# An antibody Fv against the S1 motif domain of Rickettsia typhi bS1

The binder covers a face of strands and flanking loops on the S1 motif domain of small ribosomal subunit protein bS1 from Rickettsia typhi. This surface mixes hydrophobic side chains, exposed backbone and basic residues.

Target sequence: GEFVDGTIFGRVKGGFTVDLSGVVAFLPGSQVDVRPIKDPTSIMNIKQPFKILSMDKKLGNIVVSRR

Starting design: VH: QVQLVQSGAEVKKPGASVKVSCKAFGYTDDIDLLHWVRQAPGQGLEWVGWINPEAGFRNYAQKFQGRVTMTRDTSISTAYMELSRLRSDDTAVYYCARIITWYDDDDPDGYWGQGTMVTVSS VL: DIQMTQSPSSVSASVGDRVTIACRASQSISSDLNWYQQRPGKAPQLLIYAASSLQSGVPSRFSGSGSGTDFTLTINSLQPEDFATYYCQQYADVRLTFGGGTKLEIK

Co-folded model of the target and the binder:
Amino acid sequence: GEFVDGTIFGRVKGGFTVDLSGVVAFLPGSQVDVRPIKDPTSIMNIKQPFKILSMDKKLGNIVVSRR
Amino acid sequence: QVQLVQSGAEVKKPGASVKVSCKAFGYTDDIDLLHWVRQAPGQGLEWVGWINPEAGFRNYAQKFQGRVTMTRDTSISTAYMELSRLRSDDTAVYYCARIITWYDDDDPDGYWGQGTMVTVSS
Amino acid sequence: DIQMTQSPSSVSASVGDRVTIACRASQSISSDLNWYQQRPGKAPQLLIYAASSLQSGVPSRFSGSGSGTDFTLTINSLQPEDFATYYCQQYADVRLTFGGGTKLEIK
């Protein structure tokens, strides 16, 4: 449930990949904004805050929200 | 049109594991998050978790943490849900599903598999 | 996790009646709510997404309303095929949750 700075750097089916200072996280499409975003490139490659929704460091499975 | 076809019914003893498969048929391997939902006889729907088929990221309901593993094999367009240390209250129909959780004009969401009955009894 | 409370748990109604089913979230979910219909022995089918948007192919007698914590599914002029169980489901959190269901029975 913490906020950390990250950068969206890639697009995958169902969402995006986010760089959290060298650790890769997944941003589900539903967690991008409360409203649909027409142009996803507008939010890419920009340092911005994300909320950590779940974290399993052993499996490398981190899920974040931008909402 | 996307169709989700699940593996057949399973009967297991307490303490065993079960692995249910969900194969996607259709025009594309372009499947967003694949959800797993279960329903015990005469009961409501219970979300188990999701997997991102492309990137392999997962998220599980708290109740299933440590007992469920979701995997996929993209070469055959198939996802799997494995539940371990089974007990009698895991008896349920298990569905794979695409659930609308993200508004996208092109996304053909809302498809559910036919369900897989898993019975756990001594 | 976000709890979803449906009421009533069951309702008896006649063909032609108007039926209203309520769903309440334990915290605000904005409009991130789906409604499903499930006939006996079948997988659930999506009726309403985003609280009020009708899925393609769903008859106009179904409607959804609400935002925040209180949501309603309304069926106008009930038809024989509408006797089924109805579920709400939130997707505001990455961990989805369903309401307990409302069984709609013929009177």
């Amino acid at each position: 449930g913490e906020f950390v700075d990250g950068t969206i750097f890639g697009r995958v089916k169902g969402g995006f990949t986010v760089d959290l200072s060298g650790v890769v996280a997944f941003l589900p499409g539903s967690q991008v904004d409360v409203r649909p975003i027409k142009d996803p490139t507008s939010i890419m490659n920009i340092k911005q805050p994300f909320k950590i929704l779940s974290m399993d460091k052993k499996l490398g499975n981190i899920v974040v929200s931008r909402r | 049109q996307v169709q989700l076809v699940q593996s057949g019914a399973e009967v297991k003893k307490p303490g065993a594991s079960v692995k249910v498969s969900c194969k996607a048929f259709g025009y594309t391997d372009d499947i967003d998050l694949l959800h797993w939902v279960r329903q015990a006889p005469g009961q409501g729907l219970e979300w188990v978790g999701w997997i991102n088929p492309e990137a392999g990221f997962r998220n599980y309901a708290q109740k299933f943490q440590g007992r469920v593993t979701m995997t996929r094999d993209t070469s055959i367009s198939t996802a799997y849900m494995e539940l371990s240390r089974l007990r009698s209250d895991d008896t349920a129909v298990y569905y794979c599903a695409r659930i609308i959780t993200w508004y996208d004009d092109d996304d053909p969401d809302g498809y559910w598999g036919q369900g897989t009955m898993v019975t756990v009894s001594s | 996790d976000i709890q979803m409370t449906q009421s009533p748990s069951s309702v008896s109604a006649s063909v032609g009646d108007r039926v209203t089913i309520a769903c309440r979230a334990s915290q605000s979910i904005s409009s991130d709510l789906n409604w499903y219909q499930q006939r006996p022995g079948k997988a659930p089918q999506l009726l309403i997404y985003a609280a009020s948007s009708l899925q393609s192919g769903v008859p106009s007698r179904f409607s959804g309303s609400g935002s925040g914590t209180d949501f309603t599914l309304t069926i106008n002029s009930l038809q024989p095929e509408d006797f089924a169980t109805y579920y709400c489901q939130q997707y505001a959190d990455v961990r989805l949750t369903f309401g307990g269901g409302t069984k709609l029975e013929i009177k």

All structures and binding effects here are model predictions, and experiments might show otherwise. H: and L: mark the binder's heavy and light chains, and unprefixed residues belong to the target. Numbering is sequential along each chain, not by an antibody scheme. Each step is compared with the parent sequence, the best design so far.

## The strand face around Phe26

Step 1. H:Trp50 lies against Phe26, Pro28 and Val63, while the backbone of L:Ala92 hydrogen-bonds to Gln31. What does H:W50M/L:A92Y do?

Prediction: The pair is predicted to be very harmful and is dropped. No reliable pose emerges, so new contacts cannot be read. Methionine may be a poor substitute for the broad ring, or tyrosine may crowd its site.

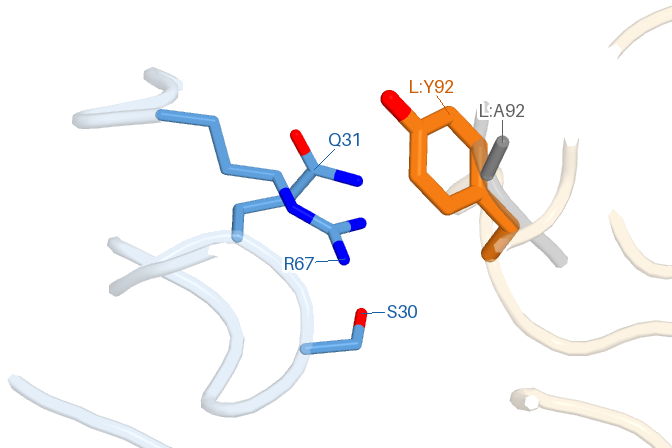
L:A92Y near Ser30, Gln31 and Arg67, with the old side chain gray, the new one orange and target residues blue. In every panel, a dashed line is a polar contact in that particular model; the text counts only contacts that most of the models share.

Step 2. H:Leu33 touches Phe26, and H:Phe57 covers Ala25, Phe26 and Asn61. How does H:L33V/H:F57L fare?

Prediction: Predicted binding is much weaker, and the parent sequence stays. The binder's placement becomes uncertain, perhaps because the smaller side chains leave Phe26 poorly enclosed.

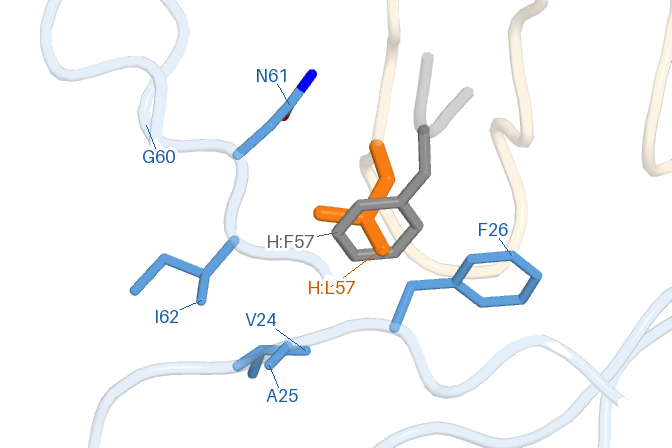
H:F57L beside Val24, Ala25, Phe26 and Asn61.

## The loop around Lys13 and the Pro36 edge

Step 3. H:Asn52 hydrogen-bonds to the Lys13 backbone and touches Phe26, while H:Ala55 meets Val12. What follows from H:N52Q/H:A55L?

Prediction: Predicted binding is stronger, and both changes are carried forward. The new residues keep the same partners. Glutamine may place its amide more comfortably, and leucine may bury more of Val12, but their contributions cannot be separated.

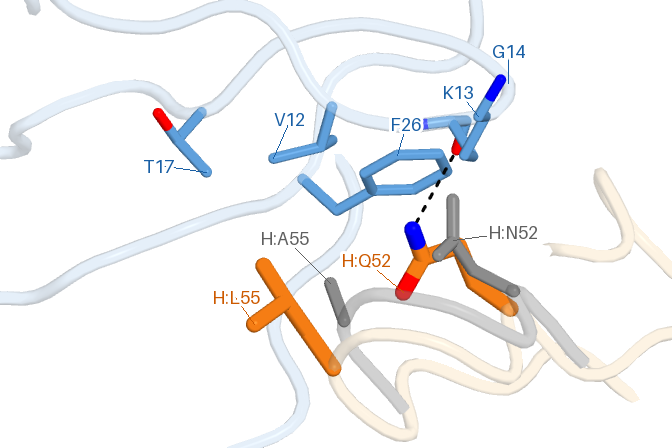
H:N52Q/H:A55L with Val12, Lys13 and Phe26.

Step 4. H:Gln52 now spans the Lys13 backbone and Phe26, and H:Leu55 rests on Val12. What happens with H:Q52E/H:L55A?

Prediction: This is predicted to be very harmful and is discarded. H:Glu52 keeps Phe26 but loses the hydrogen bond, H:Ala55 has no stable contact, and H:Trp102 leaves Gly14. Glutamate lacks the amide's hydrogen-bond donor, which probably contributes.

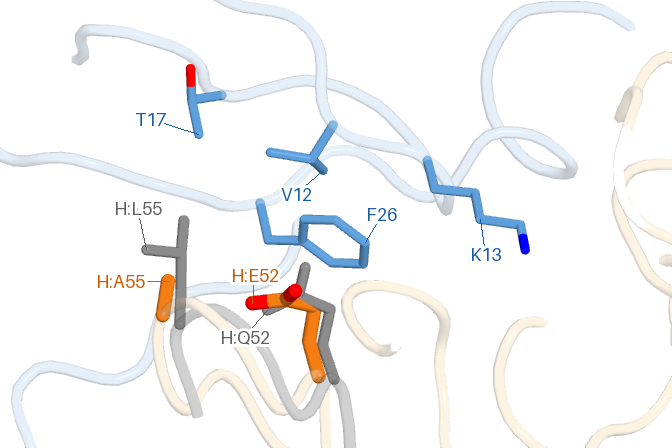
H:Q52E/H:L55A with Val12, Lys13, Thr17 and Phe26.

Step 5. H:Gln52 engages Lys13 and Phe26, and the L:Ala92 backbone now bonds to both Gln31 and Arg67. What about H:Q52F/L:A92S?

Prediction: Predicted binding is far weaker, so neither change is kept. There is no dependable pose to inspect, but phenylalanine cannot supply the bond to Lys13 and may be too bulky.

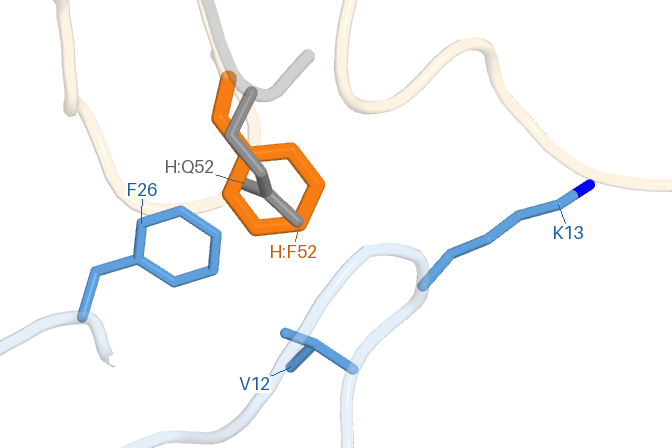
H:Q52F near Val12, Lys13 and Phe26.

Step 6. H:Tyr103 leans on Pro36, and L:Ala92 holds Gln31 and Arg67 through its backbone. How does H:Y103D/L:A92S compare?

Prediction: The pair is predicted to be harmless but brings no gain, so the parent sequence stays. H:Asp103 has no lasting contact, while L:Ser92 preserves the backbone bonds. The tolerance of serine points to phenylalanine as the likelier problem in step 5.

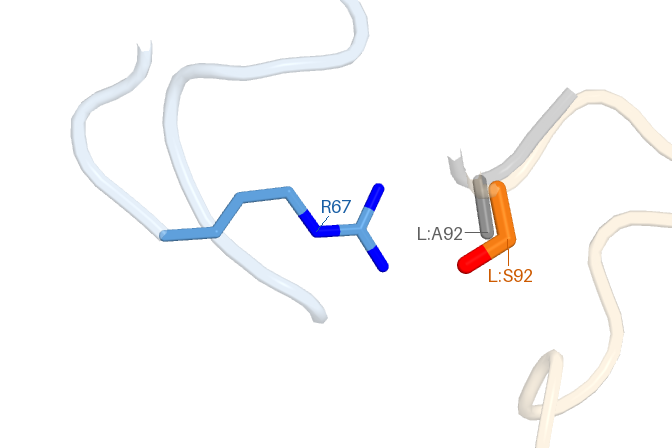
L:A92S beside Arg67.

Step 7. H:Gln52 contacts Lys13 and Phe26, whereas H:Gly56 only grazes Asn61. What is the effect of H:Q52V/H:G56L?

Prediction: Much weaker predicted binding rules this pair out. H:Val52 retains only Phe26, and H:Glu54 loses Val12 and its own bond to Lys13. The H:Leu56 backbone bonds to Asn61, H:Arg58 reaches Leu59, and L:Ser30 bonds to the Val34 backbone, but these gains apparently cannot offset a loosened grip on the Lys13 loop.

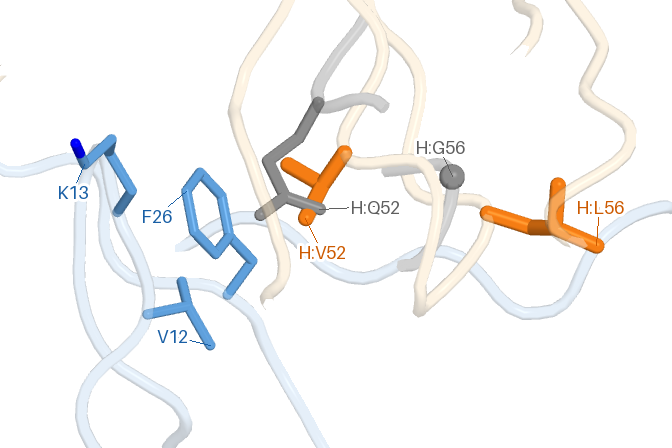
H:Q52V/H:G56L with Val12, Lys13 and Phe26.

Step 8. H:Gln52 meets Lys13 and Phe26, while H:Asp105 has no regular target partner. What does H:Q52N/H:D105E do?

Prediction: It is predicted to be harmful and is not adopted. H:Asn52 keeps both partners, H:Glu105 gains none, and H:Trp102 loses Gly14. The longer amide may fit better at H:52, although an indirect effect of H:Glu105 remains possible.

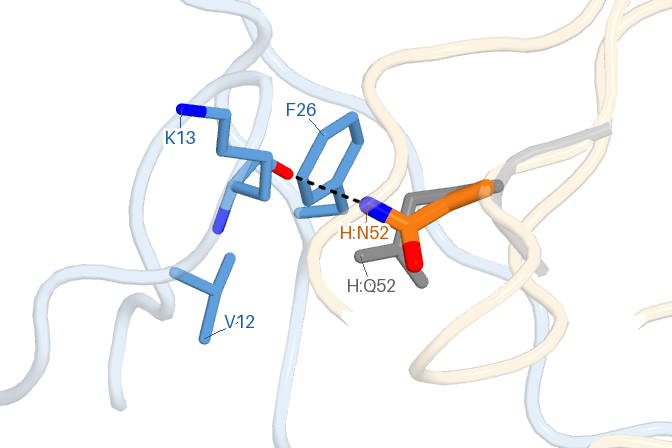
H:Q52N near Val12, Lys13 and Phe26.

## The strand face and its borders

Step 9. H:Phe57 now lies across Val24, Ala25 and Phe26, and L:Val94 sits against Gln31 and Leu53. How does H:F57L/L:V94I fare?

Prediction: Predicted binding is far weaker, and the pair is dropped. As in step 2, no trustworthy pose results. Both steps share H:F57L, suggesting that the flat ring matters, though neither tests it alone.

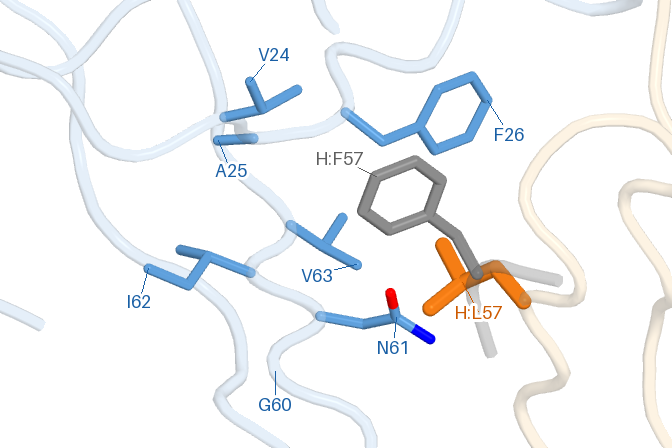
H:F57L with Val24, Ala25, Phe26, Asn61 and Val63.

Step 10. H:Asp32 touches Gly14, and H:Leu33 touches Phe26. What comes of H:D32E/H:L33Y?

Prediction: These changes are predicted to be very harmful together and are set aside. H:Glu32 shifts to Lys13, while H:Tyr33 contacts Gly14 and Phe26. The contacts do not explain the loss, though larger side chains might crowd the loop.

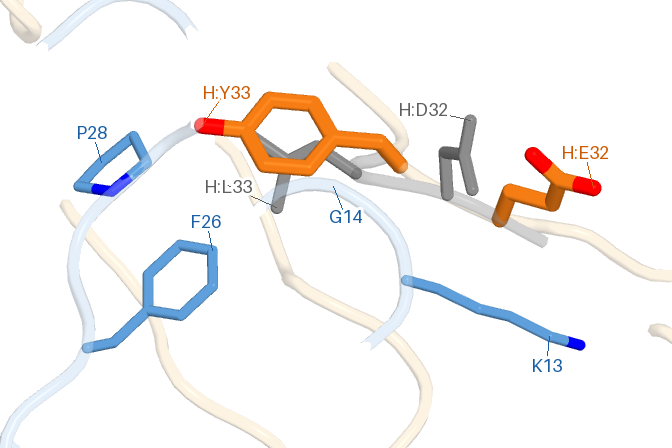
H:D32E/H:L33Y with Lys13, Gly14, Phe26 and Pro28.

Step 11. H:Arg58 bonds to Asn61 through its backbone, and H:Ile100 makes no sustained target contact. What does H:R58I/H:I100Y do?

Prediction: The pair is predicted to be helpful and joins the parent sequence. H:Ile58 keeps the backbone bond and also nestles against Asn61, while H:Tyr100 finds no target partner. Added packing or less positive charge near a basic surface may help, as might tyrosine supporting its own loop.

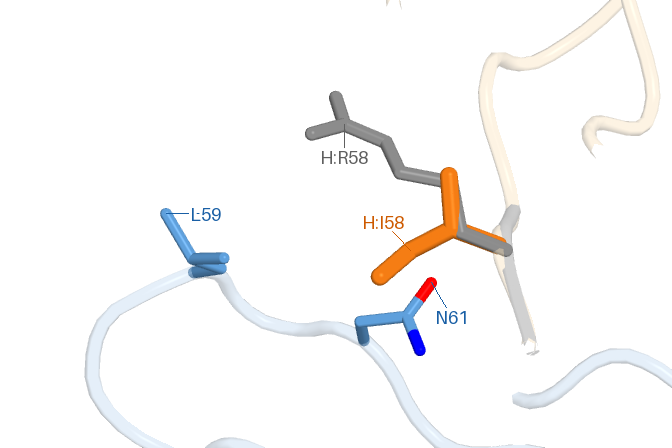
H:R58I beside Leu59 and Asn61.

## The flanking loops and their basic residues

Step 12. H:Glu54 touches Val12 and Lys13 and bonds to the Lys13 backbone, while H:Gly56 brushes Asn61. What follows from H:E54R/H:G56T?

Prediction: Predicted binding is much weaker, leaving the parent sequence in place. No clear pose is found. Arg11 and Lys13 may repel the arginine, or threonine may strain a turn that suits glycine.

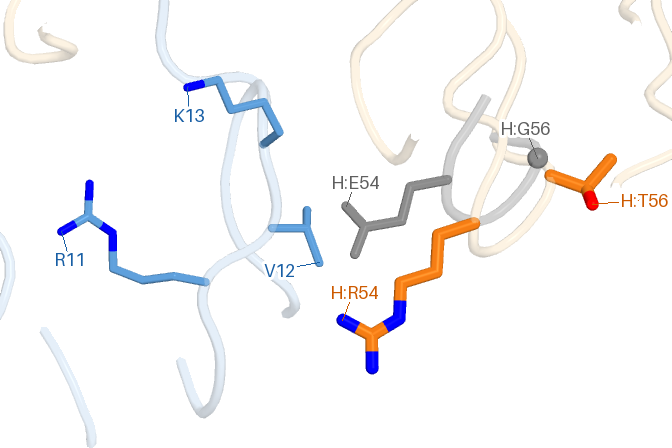
H:E54R/H:G56T near Arg11, Val12 and Lys13.

Step 13. Neither H:Pro53 nor L:Arg95 consistently touches the target. How does H:P53M/L:R95D compare?

Prediction: Predicted binding is stronger, and both changes are kept. Neither new residue makes a stable target contact, so the cause is unclear. Removing proline may relax the binder's loop, or aspartate may complement the target's positive charges from a distance.

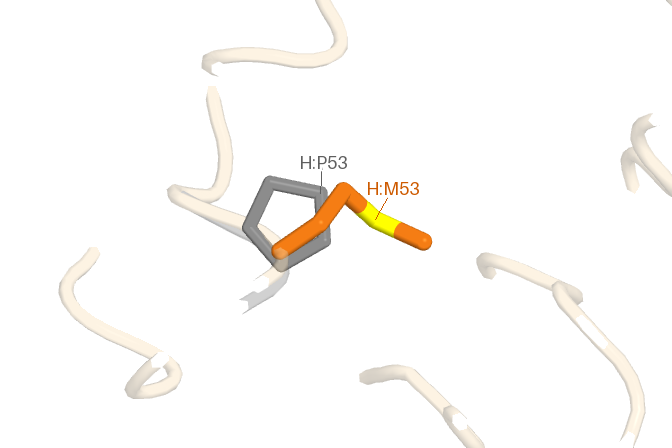
H:P53M, with no target residue close enough to be drawn.

Step 14. H:Trp102 now covers Gly15, Phe16 and Gly29, and L:Asp32 forms a salt bridge with Arg67. What about H:W102L/L:D32E?

Prediction: Predicted binding is about the same, and the parent sequence is retained. H:Leu102 moves onto Pro36, and L:Glu32 maintains the salt bridge. This edge seems to accept different hydrophobic packing and either acid.

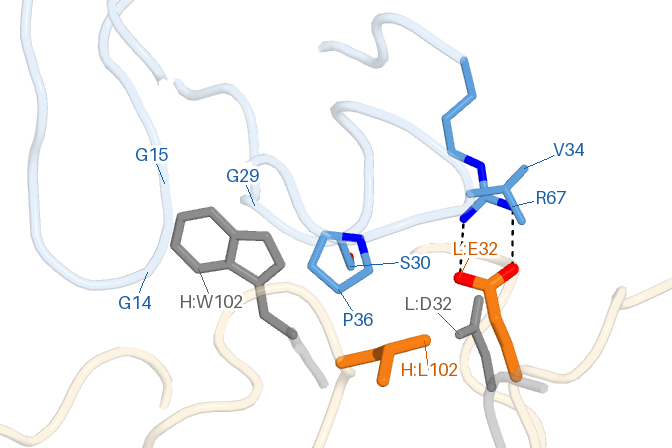
H:W102L/L:D32E with Gly15, Gly29, Pro36 and Arg67.

Step 15. H:Asp30 skims Lys13, and H:Asp32 lies against Lys13 and Gly14. What does H:D30F/H:D32E do?

Prediction: The combination is predicted to be harmful and is dropped. H:Phe30 makes no lasting contact, while H:Glu32 keeps both partners. Losing an acid near Lys13 may be costly, or glutamate, also present in step 10, may be too long.

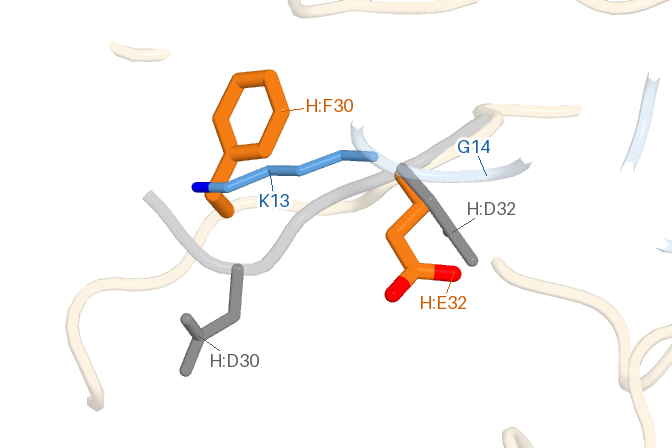
H:D30F/H:D32E beside Lys13 and Gly14.

Step 16. H:Gln52 holds Lys13 and Phe26, while H:Tyr103 now touches Pro36 and Ile37 and bonds to the Ile37 backbone. How does H:Q52N/H:Y103D fare?

Prediction: Predicted binding is far weaker, so neither change stays. H:Asn52 keeps its partners and H:Phe57 gains Asn61, but H:Asp103 retains only Pro36. Tyrosine has more to lose than in step 6, which may compound a cost from the shorter amide.

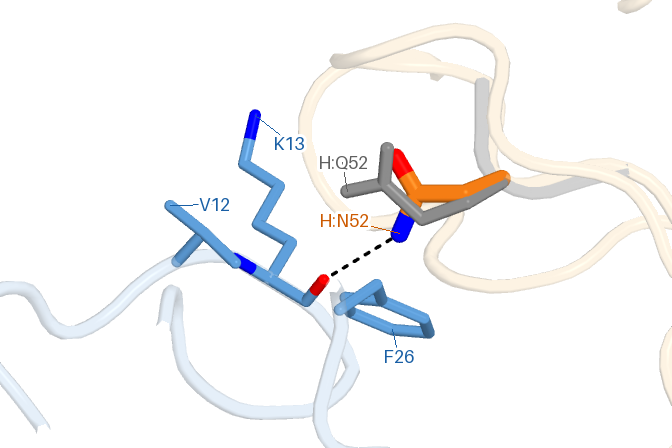
H:Q52N with Val12, Lys13 and Phe26.

Step 17. H:Asp32 rests on Lys13 and Gly14, and L:Asp93 just reaches Gln31. What results from H:D32V/L:D93P?

Prediction: The pair is predicted to be very harmful and is rejected. H:Val32 keeps only Lys13, and L:Pro93 still grazes Gln31. H:Phe57 gains Val24 and L:Val94 gains Pro28, but H:Leu33 loses Phe26, H:Trp50 loses Pro28, and the salt bridge from L:Asp32 to Arg67 breaks. Such scattered effects suggest that the whole binder shifts.

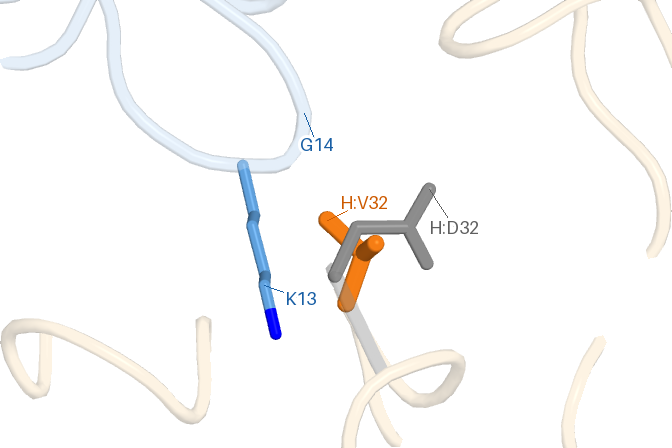
H:D32V beside Lys13 and Gly14.

## The whole interface

The best design carries H:N52Q/H:P53M/H:A55L/H:R58I/H:I100Y/L:R95D, from steps 3, 11 and 13. Its predicted binding is much stronger than the starting design's, and its interface is modelled with confidence.

Final design: VH: QVQLVQSGAEVKKPGASVKVSCKAFGYTDDIDLLHWVRQAPGQGLEWVGWIQMELGFINYAQKFQGRVTMTRDTSISTAYMELSRLRSDDTAVYYCARIYTWYDDDDPDGYWGQGTMVTVSS VL: DIQMTQSPSSVSASVGDRVTIACRASQSISSDLNWYQQRPGKAPQLLIYAASSLQSGVPSRFSGSGSGTDFTLTINSLQPEDFATYYCQQYADVDLTFGGGTKLEIK

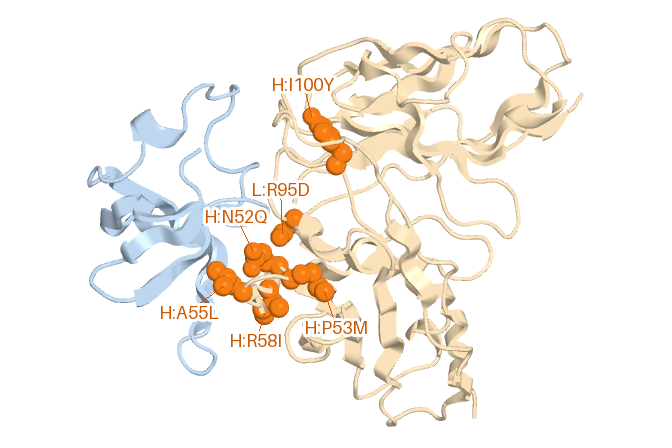
The final complex, with the target pale blue, the binder pale orange and side chains that differ from the start as orange spheres.

The predictions favor a hydrophobic enclosure for Phe26, built from aromatic H:Trp50 and H:Phe57 with aliphatic H:Leu33. At the neighboring loop, they favor H:Gln52 and H:Glu54 bonding to the Lys13 backbone, H:Leu55 against Val12, and the short acid H:Asp32 beside Gly14. Farther out, H:Ile58 meets Asn61, H:Tyr103 covers Pro36 and Ile37, and the acids H:Asp104 and L:Asp32 pair with Arg11 and Arg67, respectively.

There appears to be some freedom at H:102, L:32 and L:92. Since every step pairs its changes, individual preferences remain inferences. With that caution, the predictions argue against shrinking the aromatic core, replacing the glutamine at H:52, enlarging H:32, H:33 or H:56, and removing acids near Lys13.